Mutations in an antibody Fv designed against a LysR family regulator

The target was a LysR family transcriptional regulator from Bacteroidota, possibly a single domain of it.

Target sequence: MGYQIEFRHLKYFKVLAEELKFRTAAEKLFISQPDLTRQIKQMEDIFMVTLFNRSKRKVELTNAGNYHGGG

Starting Fv, numbered sequentially along each chain: VH: QVQLVQSGAEVKKPGSSVKVSCKASGGSLFFYTISWVRQAPGQGLEWMGWIIPFLGATNYAQKFQGRVIITADESSNTAYMELNSLKSEDTAVYYCAKIRTYSKKGKSKTNVTVLDIWGQGTMVTVSS VL: DIVLTQTPLSLPVSLGDQASISCRSSQSLLHSNGNTYLHWYLQKPGQSPKLLIYKVSNRASGVPDRFSGSGSGTDFTLKISRVEAEDLGVYFCSQTLENNTVTFGAGTKLELK

Predicted complex (target, then binder):
């Protein structure tokens, strides 16, 4: 049984990549912080990559999380 | 079954750029991770980087940072690798390949990260 | 950076021989999820590489059971129990431990004596 990639994962990824704070990104998306965390982790598991480095002090994009949105 | 078909061979002068295409058929590449690997004549395989078209996310090998640009176009179902400031050492066959991953909820044993489908390769020759 | 060292670089054989190829990693390829991300590819003359073995010992679809992989941590082995003509080519070990970042060994050329 595998996860399904959904377009909301892209939206959540983009907002978190702009905000670099889970709480602020979740507020902007009108979802709970635990929900955002779970959805980002599910997406990372689907692609087998780590897109965000997370610590007590900050959230930042990894090299693998770098993106060129807006096309 | 997904297939990857690459653009034809190219001959380039030092200092110029090359852009190799990788068109997918039998499925959309948009949701896959597409990797680029090169092989100089008589040499081994060298990973260059990947793109996740769905996210627009890229990851480049350190050796190619600043010289390689990997892109994808959903409408044409094509990925591209552009290598700039070419040198004679860049003479190689360039491959695109699809990375296969699996993740089953609660079943970490099914995770894999392999290059399971490869394009036919594109010879790029850099000479004066 | 993870370095993969293959030995031998050239392996002359007669058809029907057993062949053994070693791959040594500069660091453990065991992931925290319990998987070991060491793979083997075969590149036949004039062809693109093809996946042969993934995660140490799992044969890819269509790969004959005369191919087997083993090992753990940093030391890995590919064995061919009875070499056939279609097995000739270059064998690469590969790792994908983190973020699909790929490293290849230098290759082992399996060739007729």
């Amino acid at each position: 049984m595998g996860y399904q990639i959904e377009f909301r994962h892209l939206k959540y990824f983009k907002v978190l990549a702009e905000e670099l704070k889970f709480r602020t990104a979740a507020e902007k998306l009108f979802i709970s912080q635990p929900d955002l965390t779970r959805q980002i982790k599910q997406m990372e598991d689907i692609f087998m990559v780590t897109l965000f480095n997370r610590s007590k002090r900050k959230v930042e994009l990894t090299n693998a999380g770098n993106y060129h949105g807006g096309g | 079954q997904v297939q990857l078909v690459q653009s034809g061979a190219e001959v380039k002068k030092p200092g110029s750029s090359v852009k190799v295409s990788c068109k997918a058929s039998g499925g959309s590449l948009f949701f896959y991770t597409i990797s680029w690997v090169r092989q100089a004549p008589g040499q081994g395989l060298e990973w260059m980087g990947w793109i996740i078209p769905f996210l627009g996310a890229t990851n480049y090998a350190q050796k190619f940072q600043g010289r390689v640009i990997i892109t994808a176009d959903e409408s044409s179902n094509t990925a591209y690798m552009e290598l700039n400031s070419l040198k004679s050492e860049d003479t190689a066959v360039y491959y695109c390949a699809k990375i296969r991953t699996y993740s089953k909820k609660g079943k970490s044993k099914t995770n894999v990260t392999v290059l399971d489908i490869w394009g036919q390769g594109t010879m790029v020759t850099v000479s004066s | 950076d993870i370095v993969l060292t293959q030995t031998p670089l050239s392996l002359p054989v007669s058809l029907g021989d057993q062949a053994s190829i070693s791959c040594r990693s500069s660091q453990s390829l065991l992931h925290s999820n319990g998987n070991t991300y060491l793979h083997w590819y075969l590149q036949k003359p004039g062809q693109s590489p093809k996946l042969l073995i993934y995660k140490v010992s799992n044969r890819a679809s269509g790969v004959p059971d005369r191919f087997s992989g083993s090992g753990s941590g940093t030391d890995f082995t590919l064995k061919i129990s009875r070499v056939e003509a279609e097995d000739l080519g270059v064998y690469f070990c590969s790792q994908t431990l983190e973020n699909n970042t790929v490293t290849f060994g230098a290759g082992t050329k399996l060739e007729l004596k």

Every structure and outcome below reflects a computed view of the interface, and none was measured in a laboratory.

The first variant combined VH Phe54 to Leu, Ser103 to Pro and Gly106 to Ala. Phe54 had rested against target Ile5, Phe7, His9, Leu10 and Phe47, Ser103 had met Asp45, and Gly106 had grazed Tyr3. Predicted target engagement was reduced relative to the parent, the best design so far, which was kept. The variant could not be placed reliably on the target, so contacts offered no explanation.

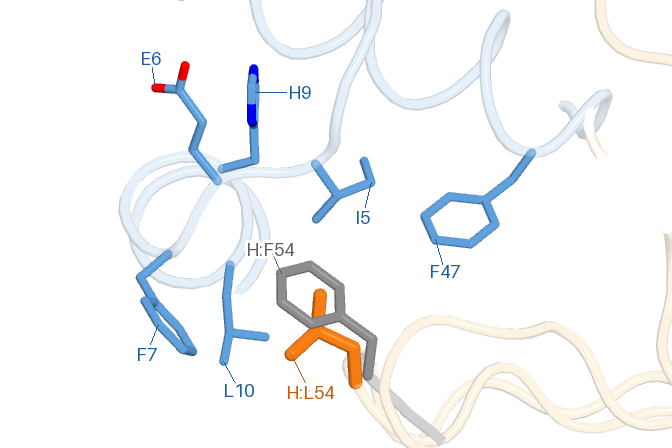
VH Phe54 to Leu, with the old side chain gray, the new one orange and target residues, including Ile5, Phe7, Leu10 and Phe47, blue. Here and below, any dashes link polar atoms that lie close in one sampled model; only those that persist from model to model count as bonds in the text.

VH Ala57 to Val was paired with VH Val114 to Ala. Ala57 had brushed target Ala64 and Asn66, while Val114 had no consistent contact. Predicted binding improved, and this variant became the parent. Val57 reached target Phe13 and Leu51, and VL Tyr37 gained contact with target Met48. As Ala114 stayed off the interface, better filling of a hydrophobic patch by valine was the likelier cause.

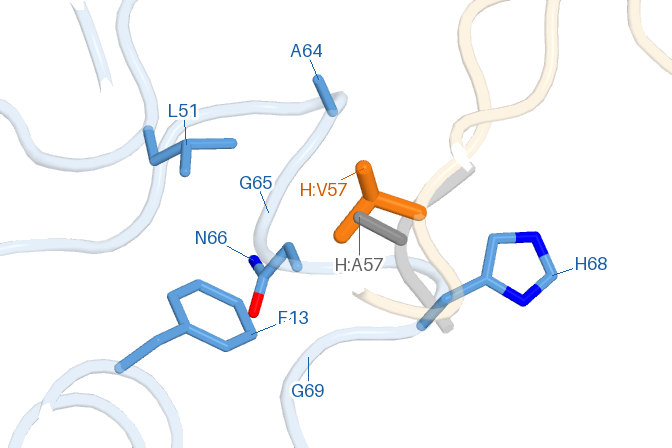
VH Ala57 to Val, near target Phe13, Leu51, Ala64 and Asn66.

VH Gly106 to Ser and VL Asn99 to Asp altered a glycine lying close to target Tyr3 and an asparagine hydrogen bonded to the target Thr50 backbone. The variant was expected to bind about as tightly as the parent and was not adopted. Ser106 made no lasting contact. Asp99 kept the bond and lay against target Val49 and Ala64, while VH Ile52 left Val49, so gains and losses may have cancelled.

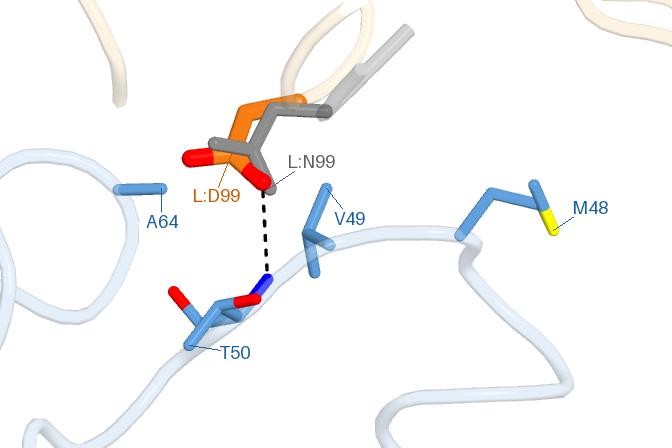
VL Asn99 to Asp, near target Val49, Thr50 and Ala64.

VH Lys105 to Asn accompanied VL Asn100 to Gln. Lys105 had grazed target Tyr3, and Asn100 had bonded to the target Phe47 backbone. According to the prediction, the Fv was no better or worse at holding the target, and the parent stood. Asn105 lacked a stable contact, whereas Gln100 preserved the bond and touched target Val49, suggesting that either amide could serve here.

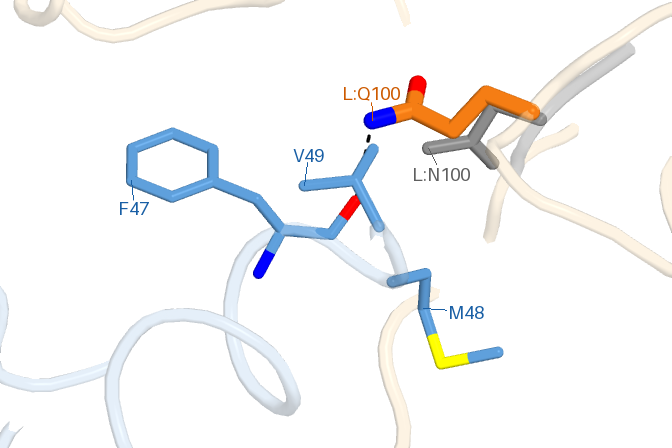
VL Asn100 to Gln, beside target Phe47, Met48 and Val49.

VH Gly56 to Leu was combined with VL Asn99 to Tyr. Gly56 had skimmed target His68 and Gly69, and Asn99 had bonded to the target Thr50 backbone. With these mutations the modelled grip was worse, and both were dropped. The Fv shifted, Leu56 made only marginal contacts, and Tyr99 met target Val49 without bonding to Thr50. VL Asn100 also lost its bond to target Phe47. Added bulk at either site may have displaced these polar anchors.

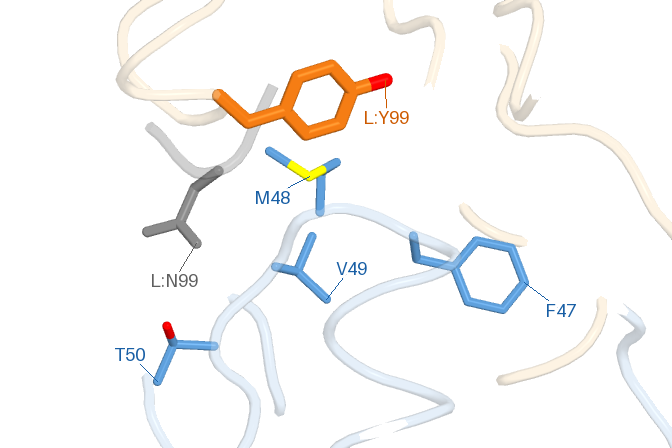
VL Asn99 to Tyr, beside target Phe47, Met48, Val49 and Thr50.

The next variant carried VH Thr113 to Gln, VL Thr96 to Asn and VL Asn99 to Asp. Thr113 had contacted target Met48, Thr96 had no regular partner, and Asn99 had bonded to target Thr50. Following these mutations, tighter binding was predicted, and all three were carried forward. Gln113 stayed on Met48, Asn96 brushed it, and Asp99 kept its bond while adding target Val49 and Ala64, though VH Ile52 and Asn111 lost contacts. Since Asp99 had earlier appeared in a neutral variant, the new amides around Met48 may have contributed.

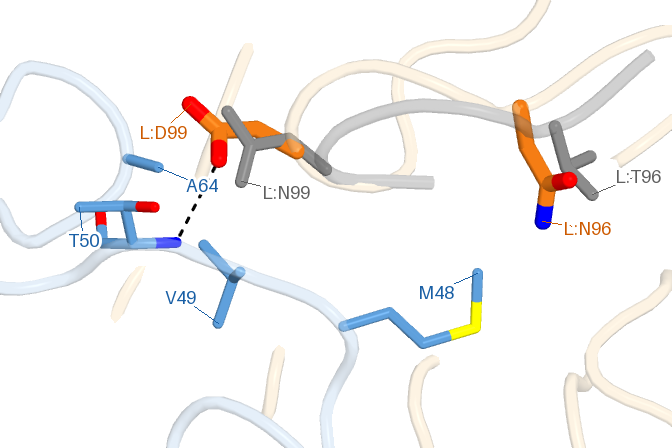
VL Asn99 to Asp and Thr96 to Asn, near target Met48, Val49, Thr50 and Ala64.

VH Thr33 to Ser came with VH Leu55 to Lys. Thr33 had grazed target Phe47, and Leu55 had nestled among target Phe13, Met43 and Phe47. Predicted engagement was greatly reduced, and the parent was retained. No dependable arrangement of the complex emerged. The cost of burying a charge among nonpolar side chains was a plausible cause, although lysine was not tested alone.

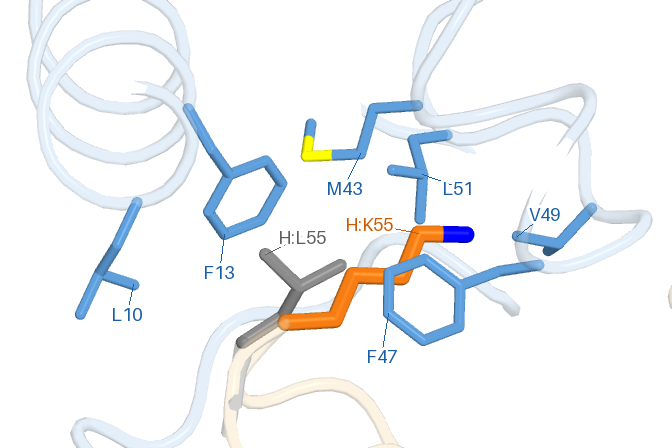
VH Leu55 to Lys, overlaid on the parent's pose among target Phe13, Met43, Phe47 and Leu51.

VH Ile52 to Trp and VH Gln113 to Asp replaced residues resting on target Phe47 and Met48, respectively. Computed binding worsened sharply, and neither was kept. The Fv's position was too uncertain for contacts to be read. Tryptophan may have crowded Phe47, or a carboxylate may have been poorly suited to the nonpolar Met48.

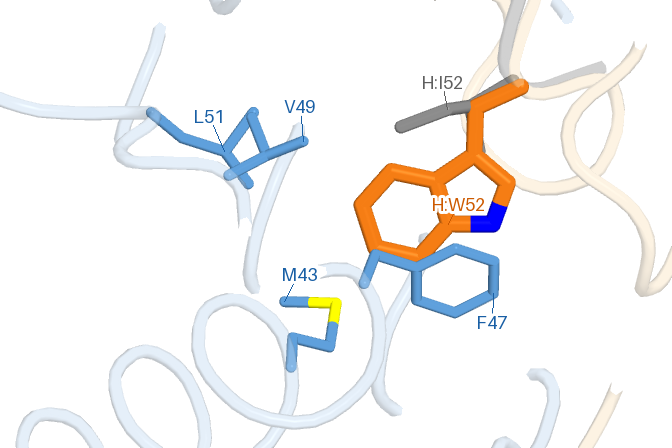
VH Ile52 to Trp, with target Met43, Phe47, Val49 and Leu51.

VH Phe54 to Met removed a ring that had touched target Ile5, Glu6, Phe7, His9, Leu10 and Phe47. Taken alone, the mutation was predicted to tighten binding, and it entered the parent. Met54 retained Ile5, Leu10 and Phe47, and VH Val57 gained target Ala64. A flexible, unbranched side chain probably fitted this hydrophobic surface better than the rigid ring, despite touching less of it.

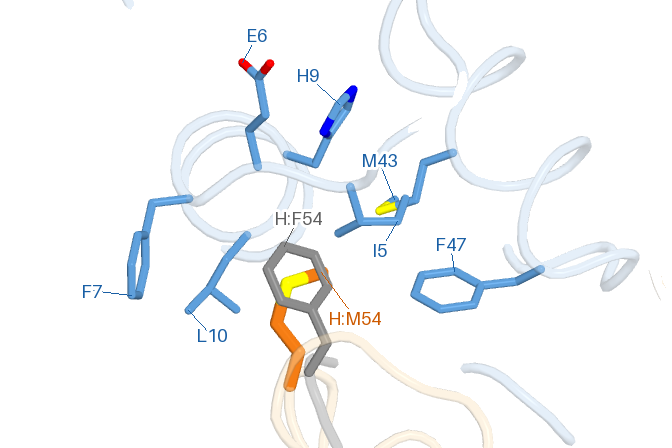
VH Phe54 to Met, among target Ile5, Phe7, Leu10 and Phe47.

VL Tyr37 to Ser was paired with VL Asn100 to Ile. Both original residues had lain against target Met48, and Asn100 had also shared a backbone hydrogen bond with it. The prediction made the Fv far worse at holding the target, so the parent remained. Neither replacement kept a stable contact, and the Fv moved, taking VH Phe30 and Phe31 off target Phe7. The VL hold on Met48 may therefore have helped to orient the whole Fv.

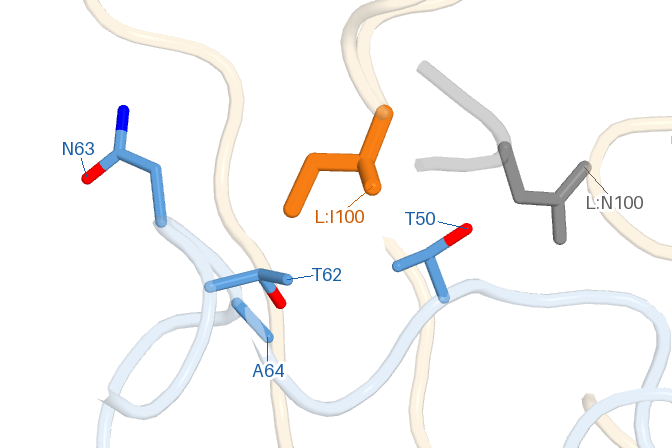
VL Asn100 to Ile, with the parent overlaid on the new pose near target Thr50, Thr62, Asn63 and Ala64.

VL Tyr37 to Asn and VL Asn100 to Ser changed the same two partners of target Met48. With this pair the modelled grip was much worse, and the variant was discarded. Ser100 bonded to the backbone of target Phe47 and Met48, but Asn37 only skimmed Met48. Because hydrogen bonding survived, loss of the aromatic ring, common to both Tyr37 variants, was the likelier fault.

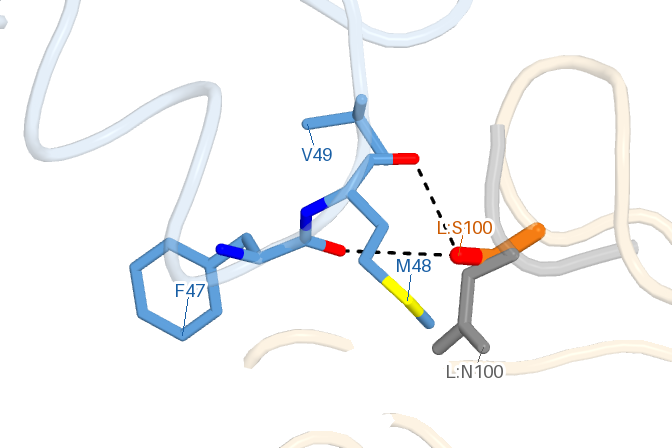
VL Asn100 to Ser, beside target Phe47, Met48 and Val49.

VL Leu97 to Val altered a residue with no persistent target contact. Following the mutation, the Fv was expected to bind about as tightly as the parent, which was kept. Val97 brushed target Met48 and VL His31 gained contact with it, while VL Asn100 traded Met48 for a bond to target Phe47. These exchanges apparently balanced.

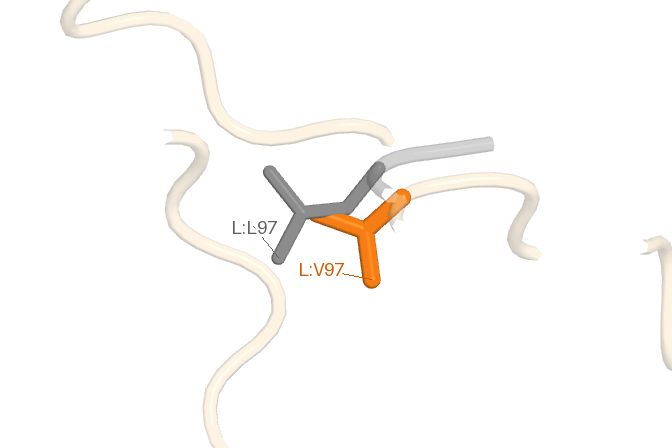
VL Leu97 to Val, with no target residue near enough to be drawn.

VH Leu55 to Val accompanied VH Gln113 to Ser. Leu55 had contacted target Phe13, Met43, Phe47 and Leu51, while Gln113 had touched target Met48 and bonded to the Asp45 backbone. Predicted engagement was reduced, and the parent stood. Val55 retained only Phe13, and Ser113 kept Met48 without the bond. Either shorter side chain may have lacked the necessary reach.

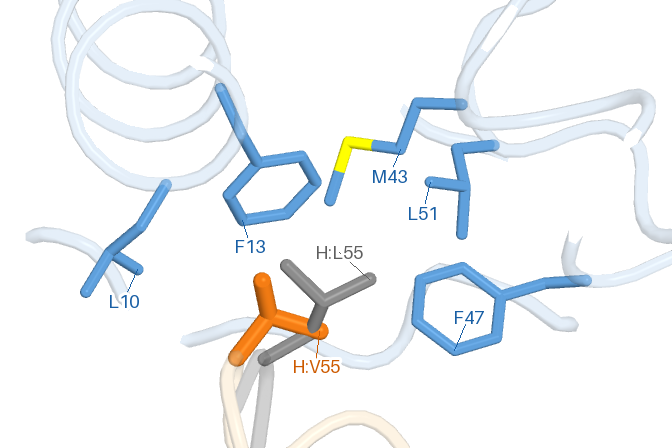
VH Leu55 to Val, among target Phe13, Met43, Phe47 and Leu51.

Another variant combined VH Leu55 to Ile, Tyr102 to Leu and Gln113 to Phe. Tyr102 had rested on target Tyr3 and Gln4, and Leu55 and Gln113 had the contacts just described. Computed binding worsened, and none was adopted. Ile55 kept target Phe13 and Leu51 but lost Met43 and Phe47, Leu102 merely grazed Tyr3, and Phe113 met target Ile46 and Met48 without a hydrogen bond. Like valine, isoleucine branches near the backbone and may have reached Met43 poorly, though the three effects could not be separated.

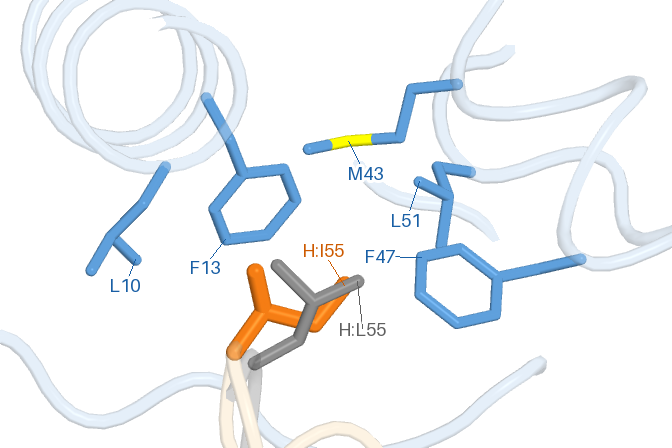
VH Leu55 to Ile, among target Phe13, Met43, Phe47 and Leu51.

VH Thr33 to Ile and VH Lys109 to Tyr replaced residues in glancing contact with target Phe47 and Tyr3, respectively. Taken together, they were predicted to tighten binding, and the variant became the parent. Ile33 settled against Phe47 and Tyr109 against Tyr3, while nearby contacts rearranged, with VH Leu55 leaving Phe47. Exchanging polar side chains for more hydrophobic ones probably covered these target rings better, although neither mutation was isolated.

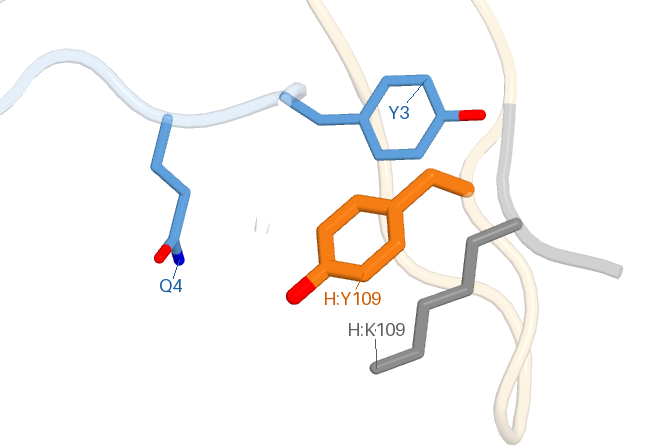
VH Lys109 to Tyr, beside target Tyr3 and Gln4.

VL Asn96 to Leu and VL Leu97 to His changed two residues that had lightly touched target Met48. According to the prediction, the Fv became far worse at holding the target, and the parent was retained. Leu96 pressed against Met48, His97 had no stable contact, and VH Val57 left target Phe13. These modest changes did not explain so large a decline.

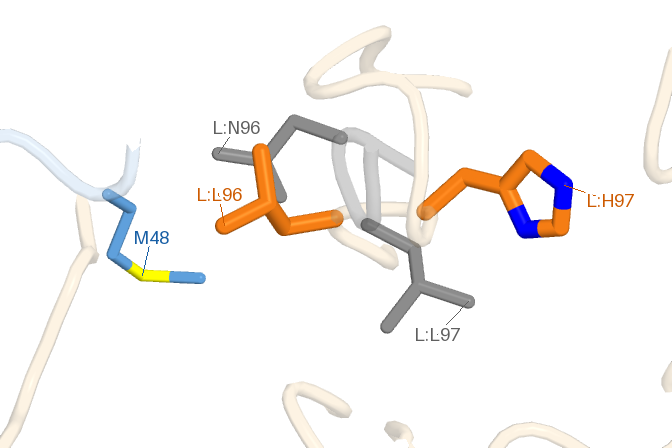
VL Asn96 to Leu and Leu97 to His, near target Met48.

The best design overall carried VH Ile33, Met54, Val57, Tyr109, Gln113 and Ala114 with VL Asn96 and Asp99. Its predicted binding was far better than that of the starting Fv, and its interface was modelled with moderate confidence.

Final Fv: VH: QVQLVQSGAEVKKPGSSVKVSCKASGGSLFFYIISWVRQAPGQGLEWMGWIIPMLGVTNYAQKFQGRVIITADESSNTAYMELNSLKSEDTAVYYCAKIRTYSKKGKSYTNVQALDIWGQGTMVTVSS VL: DIVLTQTPLSLPVSLGDQASISCRSSQSLLHSNGNTYLHWYLQKPGQSPKLLIYKVSNRASGVPDRFSGSGSGTDFTLKISRVEAEDLGVYFCSQNLEDNTVTFGAGTKLELK

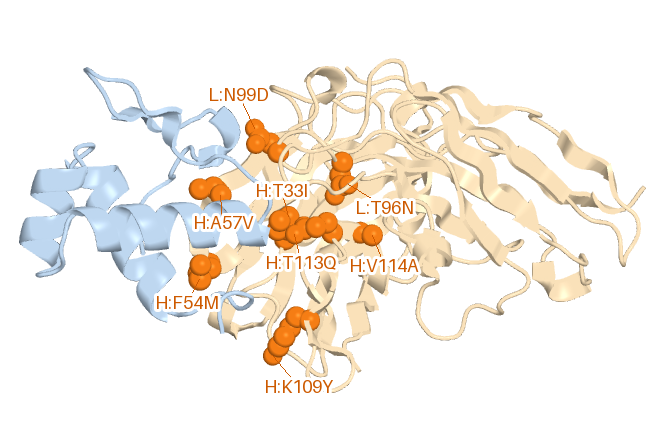
The final complex, with the target pale blue, the Fv pale orange and side chains that differ from the start as orange spheres.

Overall, the predictions favored nonpolar VH side chains against the target's helical surface of Leu10, Phe13, Met43 and Phe47: Ile33, Ile52, a flexible Met54, Leu55 and a compact Val57. They also favored aromatic cover, with VH Tyr102 and Tyr109 on target Tyr3 and VL Tyr37 on target Met48. The target backbone from Ile46 to Thr50 suited hydrogen bonding partners, namely VH Gln113, Asp or Asn at VL 99, and Asn or Gln at VL 100. Among the gains, only Met54 was shown in isolation. Disfavored variants, all bearing several mutations, included those that charged, shortened or rebranched VH Leu55, put bulky residues at VH 52, VH 56 or VL 99, removed the VL Tyr37 ring, or paired Leu96 with His97 in VL.